User: The target is a toxin from Paraburkholderia unamae.

Target sequence: MDASFVELSLFRVRRPDYLDDEEYRALQNELLVNPAKGDVIKHSGGLRKLRCKDSRRQKGKRGGLRVIYYYYWVGGTQFWMFYIYAKDEMDDLTSHEAKALGVMLDAEIERRIAK

Starting nanobody, numbered sequentially along the chain: QVKLQESGGGLVQPGESLTLSCAVSVRIDDFDAMGWYRQAPGKQREMVASILLADLPFYLDSVKGRFTVSRDNTKNTVKLQMNSLKPEDTAIYYCNADAFFSPDGGSYWGQGTQVTVSS

Here is the predicted structure of the unmutated complex.
């Protein structure tokens, strides 16, 4: 199975502050085994939120990290990595925000399929 | 040959405002994400403000309520309005544009503009 991780700059720049390379590789392996591990964000057109431990910041189990990603399977397996944050830094996307992002994500997927 | 050119940096007093502007040499309508990153001496580069498709903004926690990112597709520019500037905002600010979801796209960076807030 060929798979790739496509990272937006805001994810790539922030990720080392939350997960070192070894921890990130473990997260990537979890996604390769189960691409649907993250919960679907309602109204987002298929974006998922994955919870993972924040062992570096001494957060409890409930104060863990969140990774927003998309699982794209057309023509091979891709994971589009959007954002990473700690639970105490950011509220979840609102329904309005999730829907707006979903509309744009749907448009990009349609553009790729039309090719 | 995507080129990004920042402007609007300078030396200001605490509490003052600056507007950074990033001119992009191509249409910006289809970039996946655009925004501003900063790096102070001896520190890692950090995301300051990024705007995704559908104009969905994300901000560094310490700048929320003070900074606003926006884009103007007509002028092919991305702006960062910085209000209530503090000495800790002193850094080189870089414009970034991502086209990773496009088959031939990549990540593009400007050369940076210095913002200095006197202590």
């Amino acid at each position: 199975m060929d798979a790739s991780f496509v990272e937006l700059s805001l994810f790539r720049v922030r990720r080392p502050d939350y997960l070192d390379d070894e921890e990130y590789r473990a997260l990537q392996n979890e996604l390769l085994v189960n691409p649907a591990k993250g919960d679907v964000i309602k109204h987002s057109g298929g974006l998922r939120k994955l919870r993972c431990k924040d062992s570096r910041r001494q957060k409890g189990k409930r104060g863990g990290l969140r990774v927003i990603y998309y699982y794209y399977w057309v023509g091979g397996t891709q994971f589009w990595m959007f954002y990473i944050y700690a639970k105490d830094e950011m509220d979840d996307l609102t329904s309005h925000e999730a829907k707006a992002l979903g509309v744009m994500l749907d448009a990009e997927i349609e553009r790729r399929i039309a090719k | 040959q995507v080129k990004l050119q920042e402007s609007g940096g300078g030396l200001v007093q605490p509490g003052e405002s600056l507007t950074l502007s990033c001119a992009v040499s191509v249409r910006i309508d289809d970039f996946d994400a655009m925004g501003w990153y900063r790096q102070a001496p001896g520190k890692q580069r950090e995301m300051v403000a990024s705007i995704l498709l559908a104009d969905l903004p994300f901000y560094l926690d310490s700048v929320k309520g003070r900074f606003t990112v926006s884009r103007d597709n007509t002028k092919n520019t991305v702006k960062l309005q910085m209000n209530s500037l503090k000495p800790e905002d002193t850094a080189i600010y870089y414009c970034n544009a991502d086209a990773f979801f496009s088959p031939d796209g990549g990540s593009y960076w400007g050369q940076g503009t210095q913002v200095t807030v006197s202590s």

Model: However plausible, the structures and binding effects that follow are computed, not measured.

User: The first round mutates binder Leu53 to Ile and Ala54 to Phe in CDR2, which rest on target Met104 and Ala100 respectively. What's the verdict?

Model: Unfavorable: much weaker predicted binding. Ile53 keeps Met104, while Phe54 lies against target Val103, Met104 and Ala107. These contacts don't explain the loss.

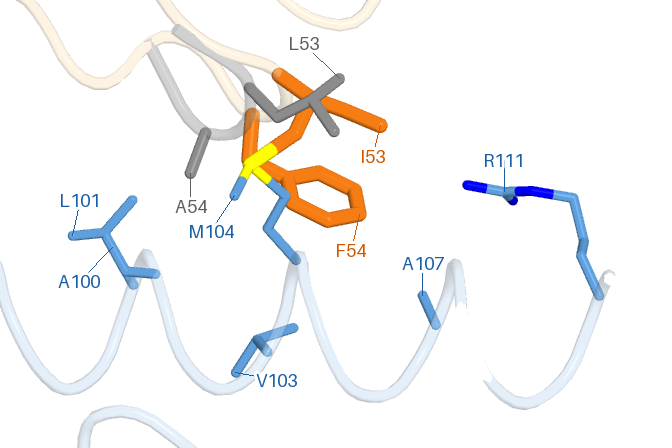
Ala54 to Phe and Leu53 to Ile near target Ala100, Val103 and Met104, with old side chains gray, new ones orange and target residues blue. Only one of the repeated predictions is pictured each time, with dashes for its possible hydrogen bonds; a bond that most other predictions lack is treated as absent in the text.

User: In binder CDR3, Asp98 to Leu and Phe101 to Tyr. Asp98 hydrogen-bonds to target Ser9; Phe101 contacts target Val6, Leu8, Trp80, Phe82, Glu108 and Arg112. Should this bind worse?

Model: Yes, far worse in prediction, with no reliable placement. Leucine's side chain cannot hydrogen-bond, and tyrosine may push a hydroxyl into a greasy patch.

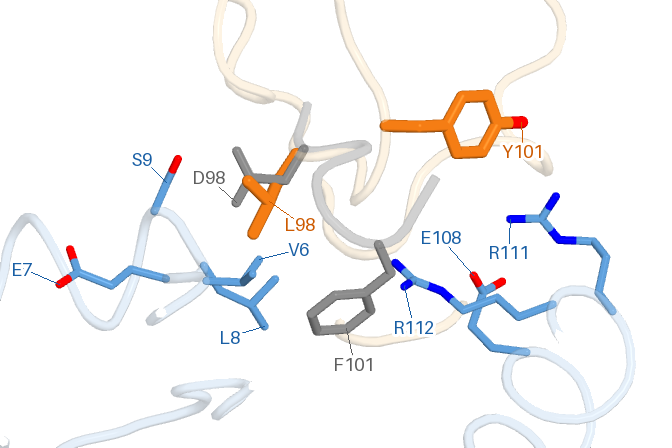
Phe101 to Tyr and Asp98 to Leu, overlaid on the earlier pose near target Leu8 and Ser9.

User: Is binder Ser50 to Met, against target Leu10, likely harmful alongside Phe101 to Ile at the Trp80 patch?

Model: Yes, likely very harmful, and the pose is uncertain. Methionine may crowd Leu10, or isoleucine may fail to fill the ring's space.

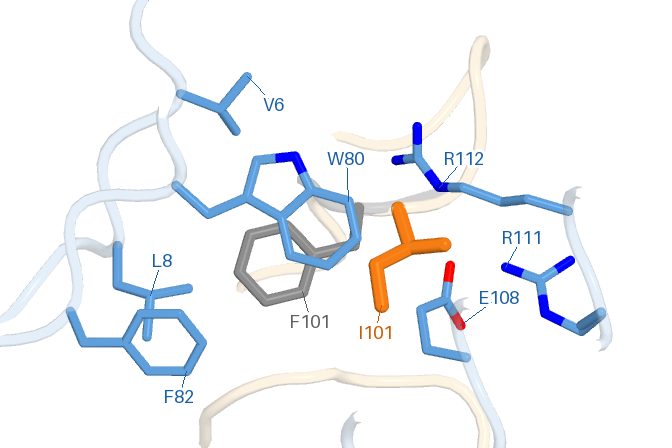
Phe101 to Ile, overlaid on the earlier pose near target Trp80 and Phe82.

User: Binder Leu52 to Ser, Phe101 to Ser and Ser102 to Asp replace contacts with target Leu101, the Trp80 patch and, faintly, Glu108 and Arg111. Would this variant be preferred?

Model: No, the starting design is predicted to bind far better. No dependable pose emerges, perhaps because two hydrophobic contacts are stripped away.

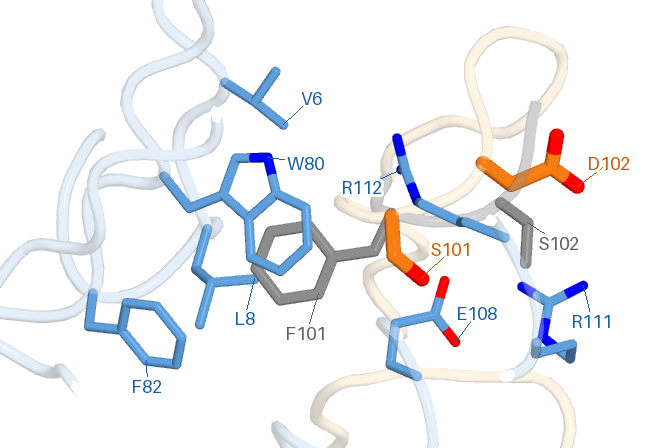
Phe101 to Ser and Ser102 to Asp, overlaid on the earlier pose near target Trp80 and Glu108.

User: Rank binder Phe58 to Tyr, Phe100 to Val and Pro103 to Ala against the start. Phe58 touches target Leu10, Tyr83 and Met90; Phe100 touches Val6, Glu7, Leu8 and Arg12; Pro103 has no steady partner.

Model: The start appears much stronger. Tyr58 trades Met90 for target Arg14, Val100 keeps only Leu8, and Ala103 stays free. Binder Tyr37 also loses its packing against Leu10, so the fit there may be disturbed.

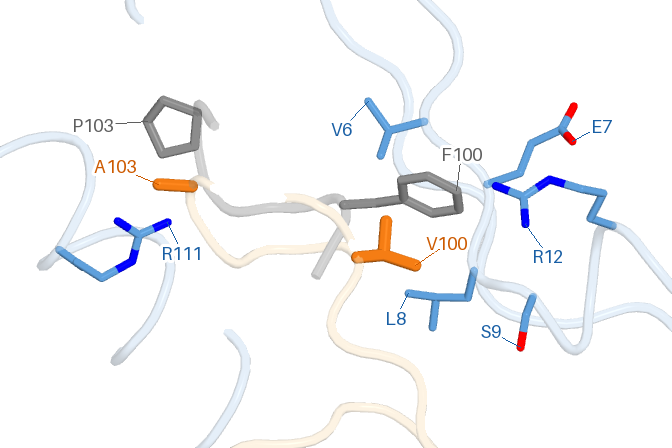
Phe100 to Val and Pro103 to Ala near target Leu8 and Arg12.

User: What's the verdict on binder Ala54 to Gly, Ala99 to Leu and Phe100 to Gly? Ala54 meets target Ala100, Ala99 has no lasting contact, and Phe100 covers target Val6 to Leu8 and Arg12.

Model: Favorable: stronger predicted binding, making this the current lead. The new residues only graze the target, but binder Asp32 gains a salt bridge to target Arg111, and both Asp32 and binder Leu52 reach target Met104. The glycines may let the loops settle closer, though no single mutation can be credited.

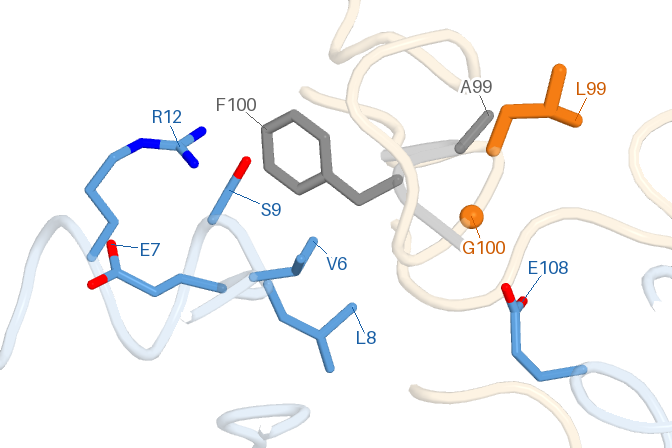
Phe100 to Gly and Ala99 to Leu near target Leu8 and Glu108.

User: Next, binder Asp32 to Glu in CDR1, Leu53 to Pro and Phe101 to Ser. All three touch target Met104, with Asp32 also bridging to Arg111 and Phe101 occupying its patch. Should this bind worse than the current lead?

Model: Yes, it is expected to be far worse, and its position is unresolved. Losing the ring is a plausible cause, and proline may distort CDR2.

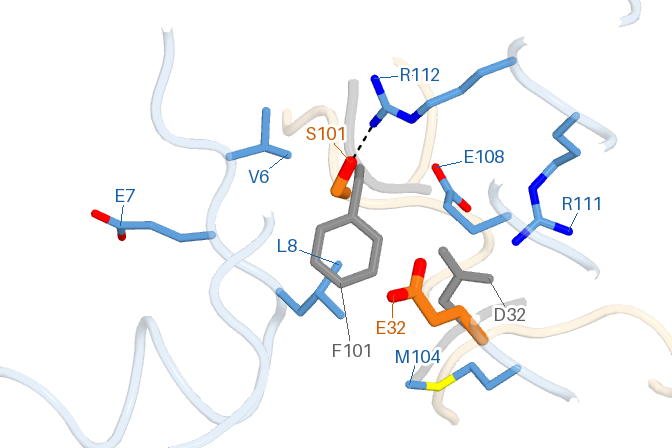
Phe101 to Ser and Asp32 to Glu near target Met104 and Arg111.

User: Are binder Asp32 to Glu and Phe101 to Ser likely harmful when joined instead by Ser107 to Glu? Ser107 hydrogen-bonds to target Ser9.

Model: Yes, likely very harmful, again without a trustworthy pose. With Leu53 intact, suspicion grows around the missing ring, although glutamate may also fit poorly beside Ser9.

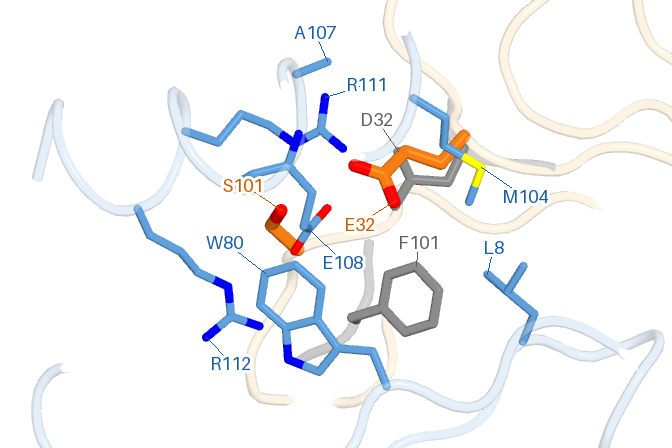
Phe101 to Ser and Asp32 to Glu, overlaid on the earlier pose near target Trp80 and Arg111.

User: Would binder Leu53 to Ile with Phe58 to Met be preferred? Leu53 leans on target Met104, and Phe58 on Leu10, Tyr83 and Met90.

Model: No, the current lead binds far better in the models. Ile53 retains Met104, but Met58 moves to target Glu97, and binder Tyr37, Ser50 and Leu52 all stop packing against Leu10. The ring may hold that cluster together.

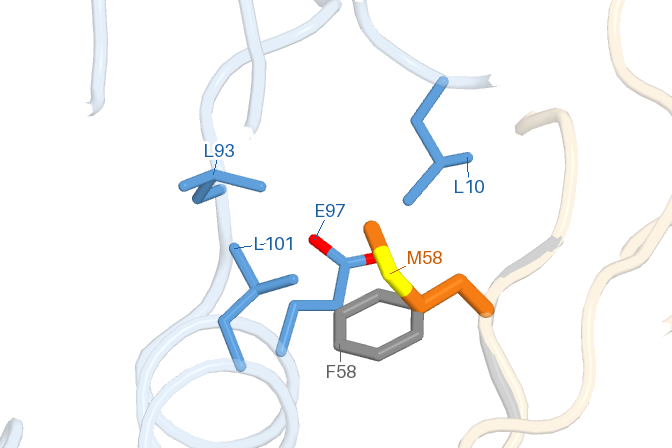
Phe58 to Met near target Leu10 and Glu97, with the old binder overlaid on the new pose.

User: Rank binder Phe58 to Ile plus Phe101 to Ser against the current lead. These rings sit by target Leu10 and Trp80 respectively.

Model: The current lead looks far stronger. The variant has no convincing docking position, plausibly because both aromatic anchors are gone.

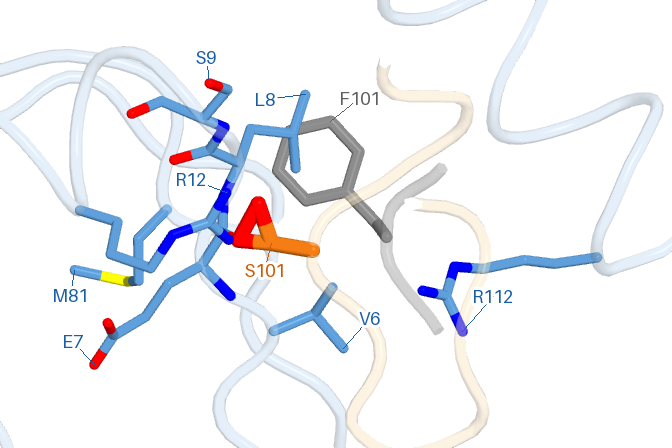
Phe101 to Ser near target Val6, Leu8 and Met81.

User: What's the verdict on binder Asp98 to Gln and Gly100 to Pro? Asp98 touches target Leu8 and bonds to Ser9's side chain and backbone; Gly100 brushes Glu108.

Model: Unfavorable: much weaker predicted binding. Pro100 reaches Leu8 and Gln98 still bonds to Ser9, but the bond to Ser9's backbone disappears. Binder Tyr37 also lets go of target Ser9 and Leu10, suggesting that a longer side chain or stiffer loop shifts the fit.

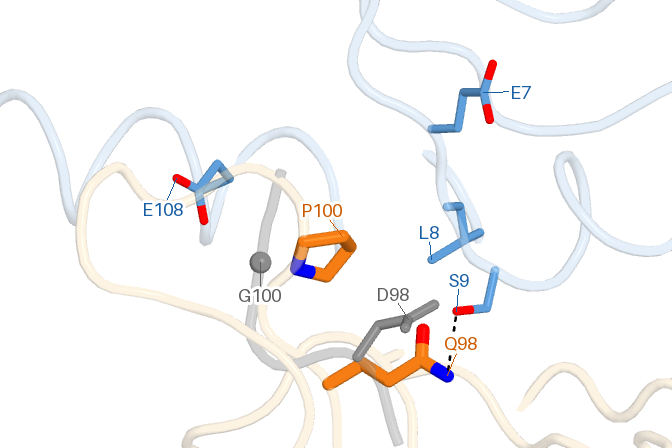
Asp98 to Gln and Gly100 to Pro near target Leu8 and Ser9.

User: Binder Asp32 to Thr, Phe101 to Glu and Ser107 to Thr alter the partners of target Arg111, the Trp80 patch and Ser9. Should this bind worse?

Model: Yes, far worse by prediction, with no settled pose. Thr32 cannot form a salt bridge, and Glu101 would probably bury a charge near the acidic target Glu108.

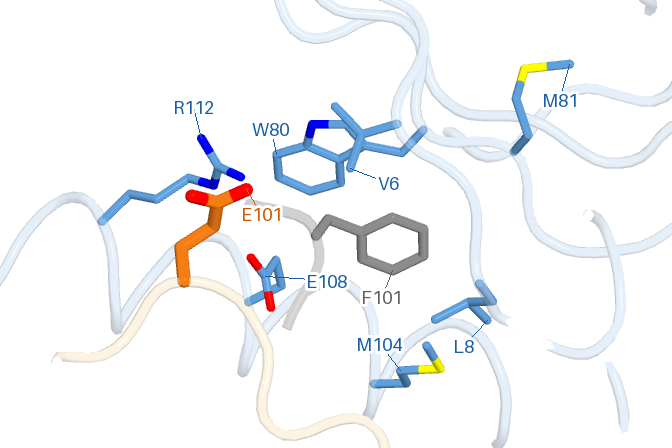
Phe101 to Glu, overlaid on the earlier pose near target Trp80 and Glu108.

User: Is binder Asp32 to Glu with Ser102 to Glu likely harmful? Asp32 meets target Met104 and Arg111 close to Glu108, while Ser102 only skims Val6.

Model: No, likely beneficial, and this becomes the current lead. Glu102 forms a salt bridge with target Arg12 and a backbone-to-backbone hydrogen bond with Glu7. Binder Asp104 now engages target Gln78 and Arg112, while Phe101 loses its backbone bond to Arg112. Glu32 keeps Met104 but gives up the Arg111 bridge and remains beside Glu108's like charge. The new CDR3 bonds may explain the gain, though neither mutation appears alone.

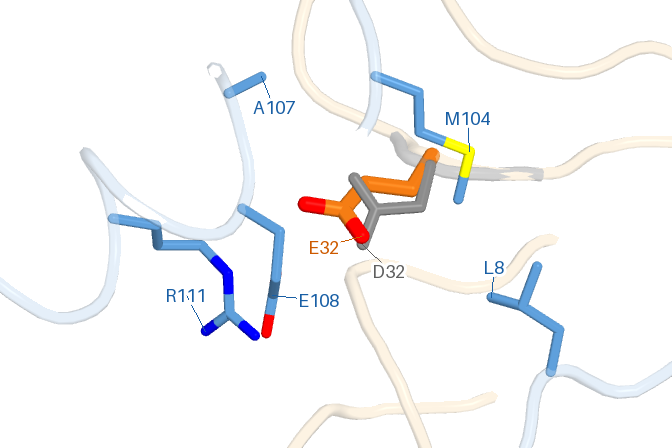
Asp32 to Glu near target Met104, Glu108 and Arg111.

User: Would binder Ser50 to Ile with Phe101 to Val be preferred? Ser50 touches target Leu10, and Phe101's patch now includes Glu7 and Met81.

Model: No, the current lead is predicted to bind far better, and the variant cannot be placed reliably. Valine is probably too small for the patch, and isoleucine may crowd Leu10.

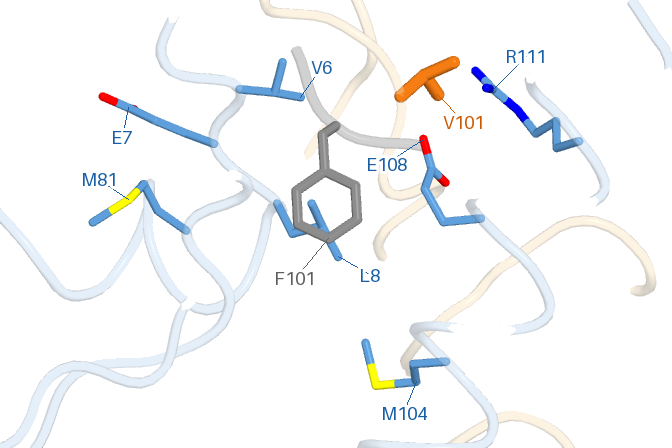
Phe101 to Val near target Val6, Leu8 and Met104.

User: Rank binder Phe101 to Glu plus Asp104 to Gly against the current lead. Phe101 fills its patch, and Asp104 holds target Gln78 and Arg112.

Model: The current lead appears much stronger. The variant's pose is doubtful, perhaps because it sacrifices both hydrophobic packing and a salt bridge.

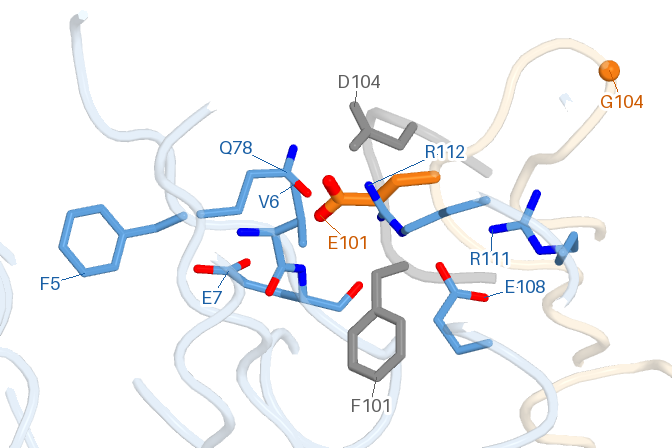
Phe101 to Glu and Asp104 to Gly, overlaid on the earlier pose near target Val6, Gln78 and Arg112.

User: What's the verdict on binder Leu52 to Ala, Tyr59 to Ile and Asp98 to Tyr? Leu52 spans target Leu10 and Met104, Tyr59 grazes Tyr83, and Asp98 grips Ser9.

Model: Unfavorable: far weaker predicted binding, with no clear pose. Alanine may leave a gap, and tyrosine is probably too bulky to reproduce the bonds to Ser9.

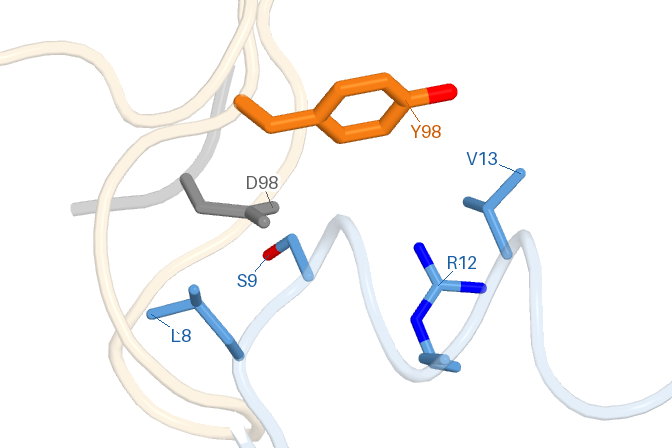
Asp98 to Tyr near target Leu8, Ser9 and Arg12.

User: Should binder Leu99 to Val with Asp104 to Glu bind worse? Leu99 lightly touches target Arg111, and Asp104 pairs with Gln78 and Arg112.

Model: Yes, it is predicted to be worse. Val99 gains a backbone hydrogen bond to Arg111, but Glu104 finds no steady partner, and binder Phe101 loses target Met104. Reach may matter as much as charge at binder position 104.

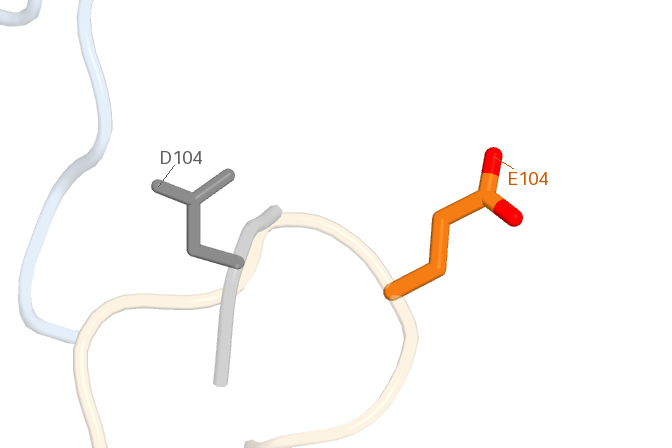
Asp104 to Glu, with the old binder overlaid on the new pose and no target residue close enough to draw.

User: Are binder Ala33 to Phe, Phe58 to Ala and Gly100 to Gln likely harmful? Ala33 and Gly100 brush target Leu8, and Phe58 sits against Leu10, Tyr83 and Met90.

Model: Yes, likely very harmful, and the binding position is uncertain. Ala58 may leave a cavity, while the two larger side chains could crowd Leu8.

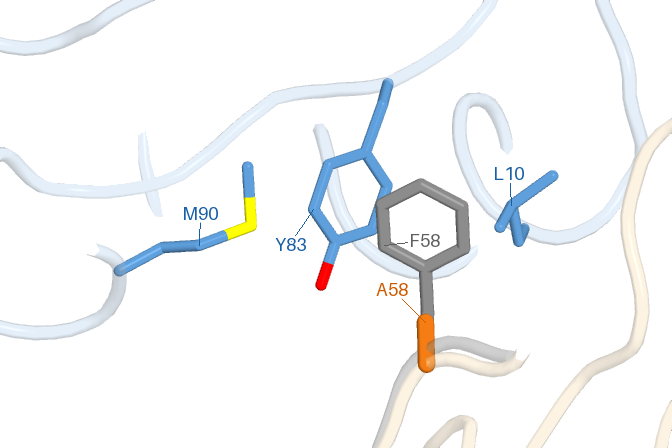
Phe58 to Ala, overlaid on the earlier pose near target Leu10, Tyr83 and Met90.

User: Which design is best overall, and what does this target want?

Model: The best carries Ala54 to Gly, Ala99 to Leu and Phe100 to Gly, followed by Asp32 to Glu and Ser102 to Glu. It is predicted to bind far better than the start, with a confidently modelled interface.

Final sequence: QVKLQESGGGLVQPGESLTLSCAVSVRIDDFEAMGWYRQAPGKQREMVASILLGDLPFYLDSVKGRFTVSRDNTKNTVKLQMNSLKPEDTAIYYCNADLGFEPDGGSYWGQGTQVTVSS

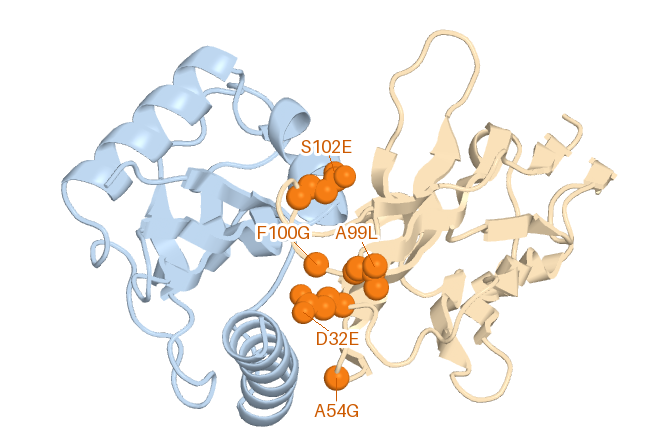
The whole final complex, with the target pale blue, the binder pale orange and side chains that differ from the start as orange spheres.

The predictions favor two phenylalanine anchors on the binder: Phe101 among target Val6, Leu8, Trp80, Phe82 and Met104, and Phe58 against target Leu10, Tyr83 and Met90. Every variant replacing either fares much worse, even with tyrosine, though other mutations always come along. Binder Tyr37, Met47, Leu52, Leu53 and Leu56 add hydrophobic cover around target Leu10, Leu101 and Met104.

Target Ser9 appears to want short polar partners, supplied by binder Asn96, Asp98 and Ser107. Target Arg12 and Arg112 suit acidic ones, binder Glu102 and Asp104, and the best design has glycine at binder positions 54 and 100. The predictions argue against replacing either anchor, disturbing the Ser9 hydrogen bonds, lengthening Asp104 or adding bulk at binder positions 50 and 54, although each warning rests on combined mutations.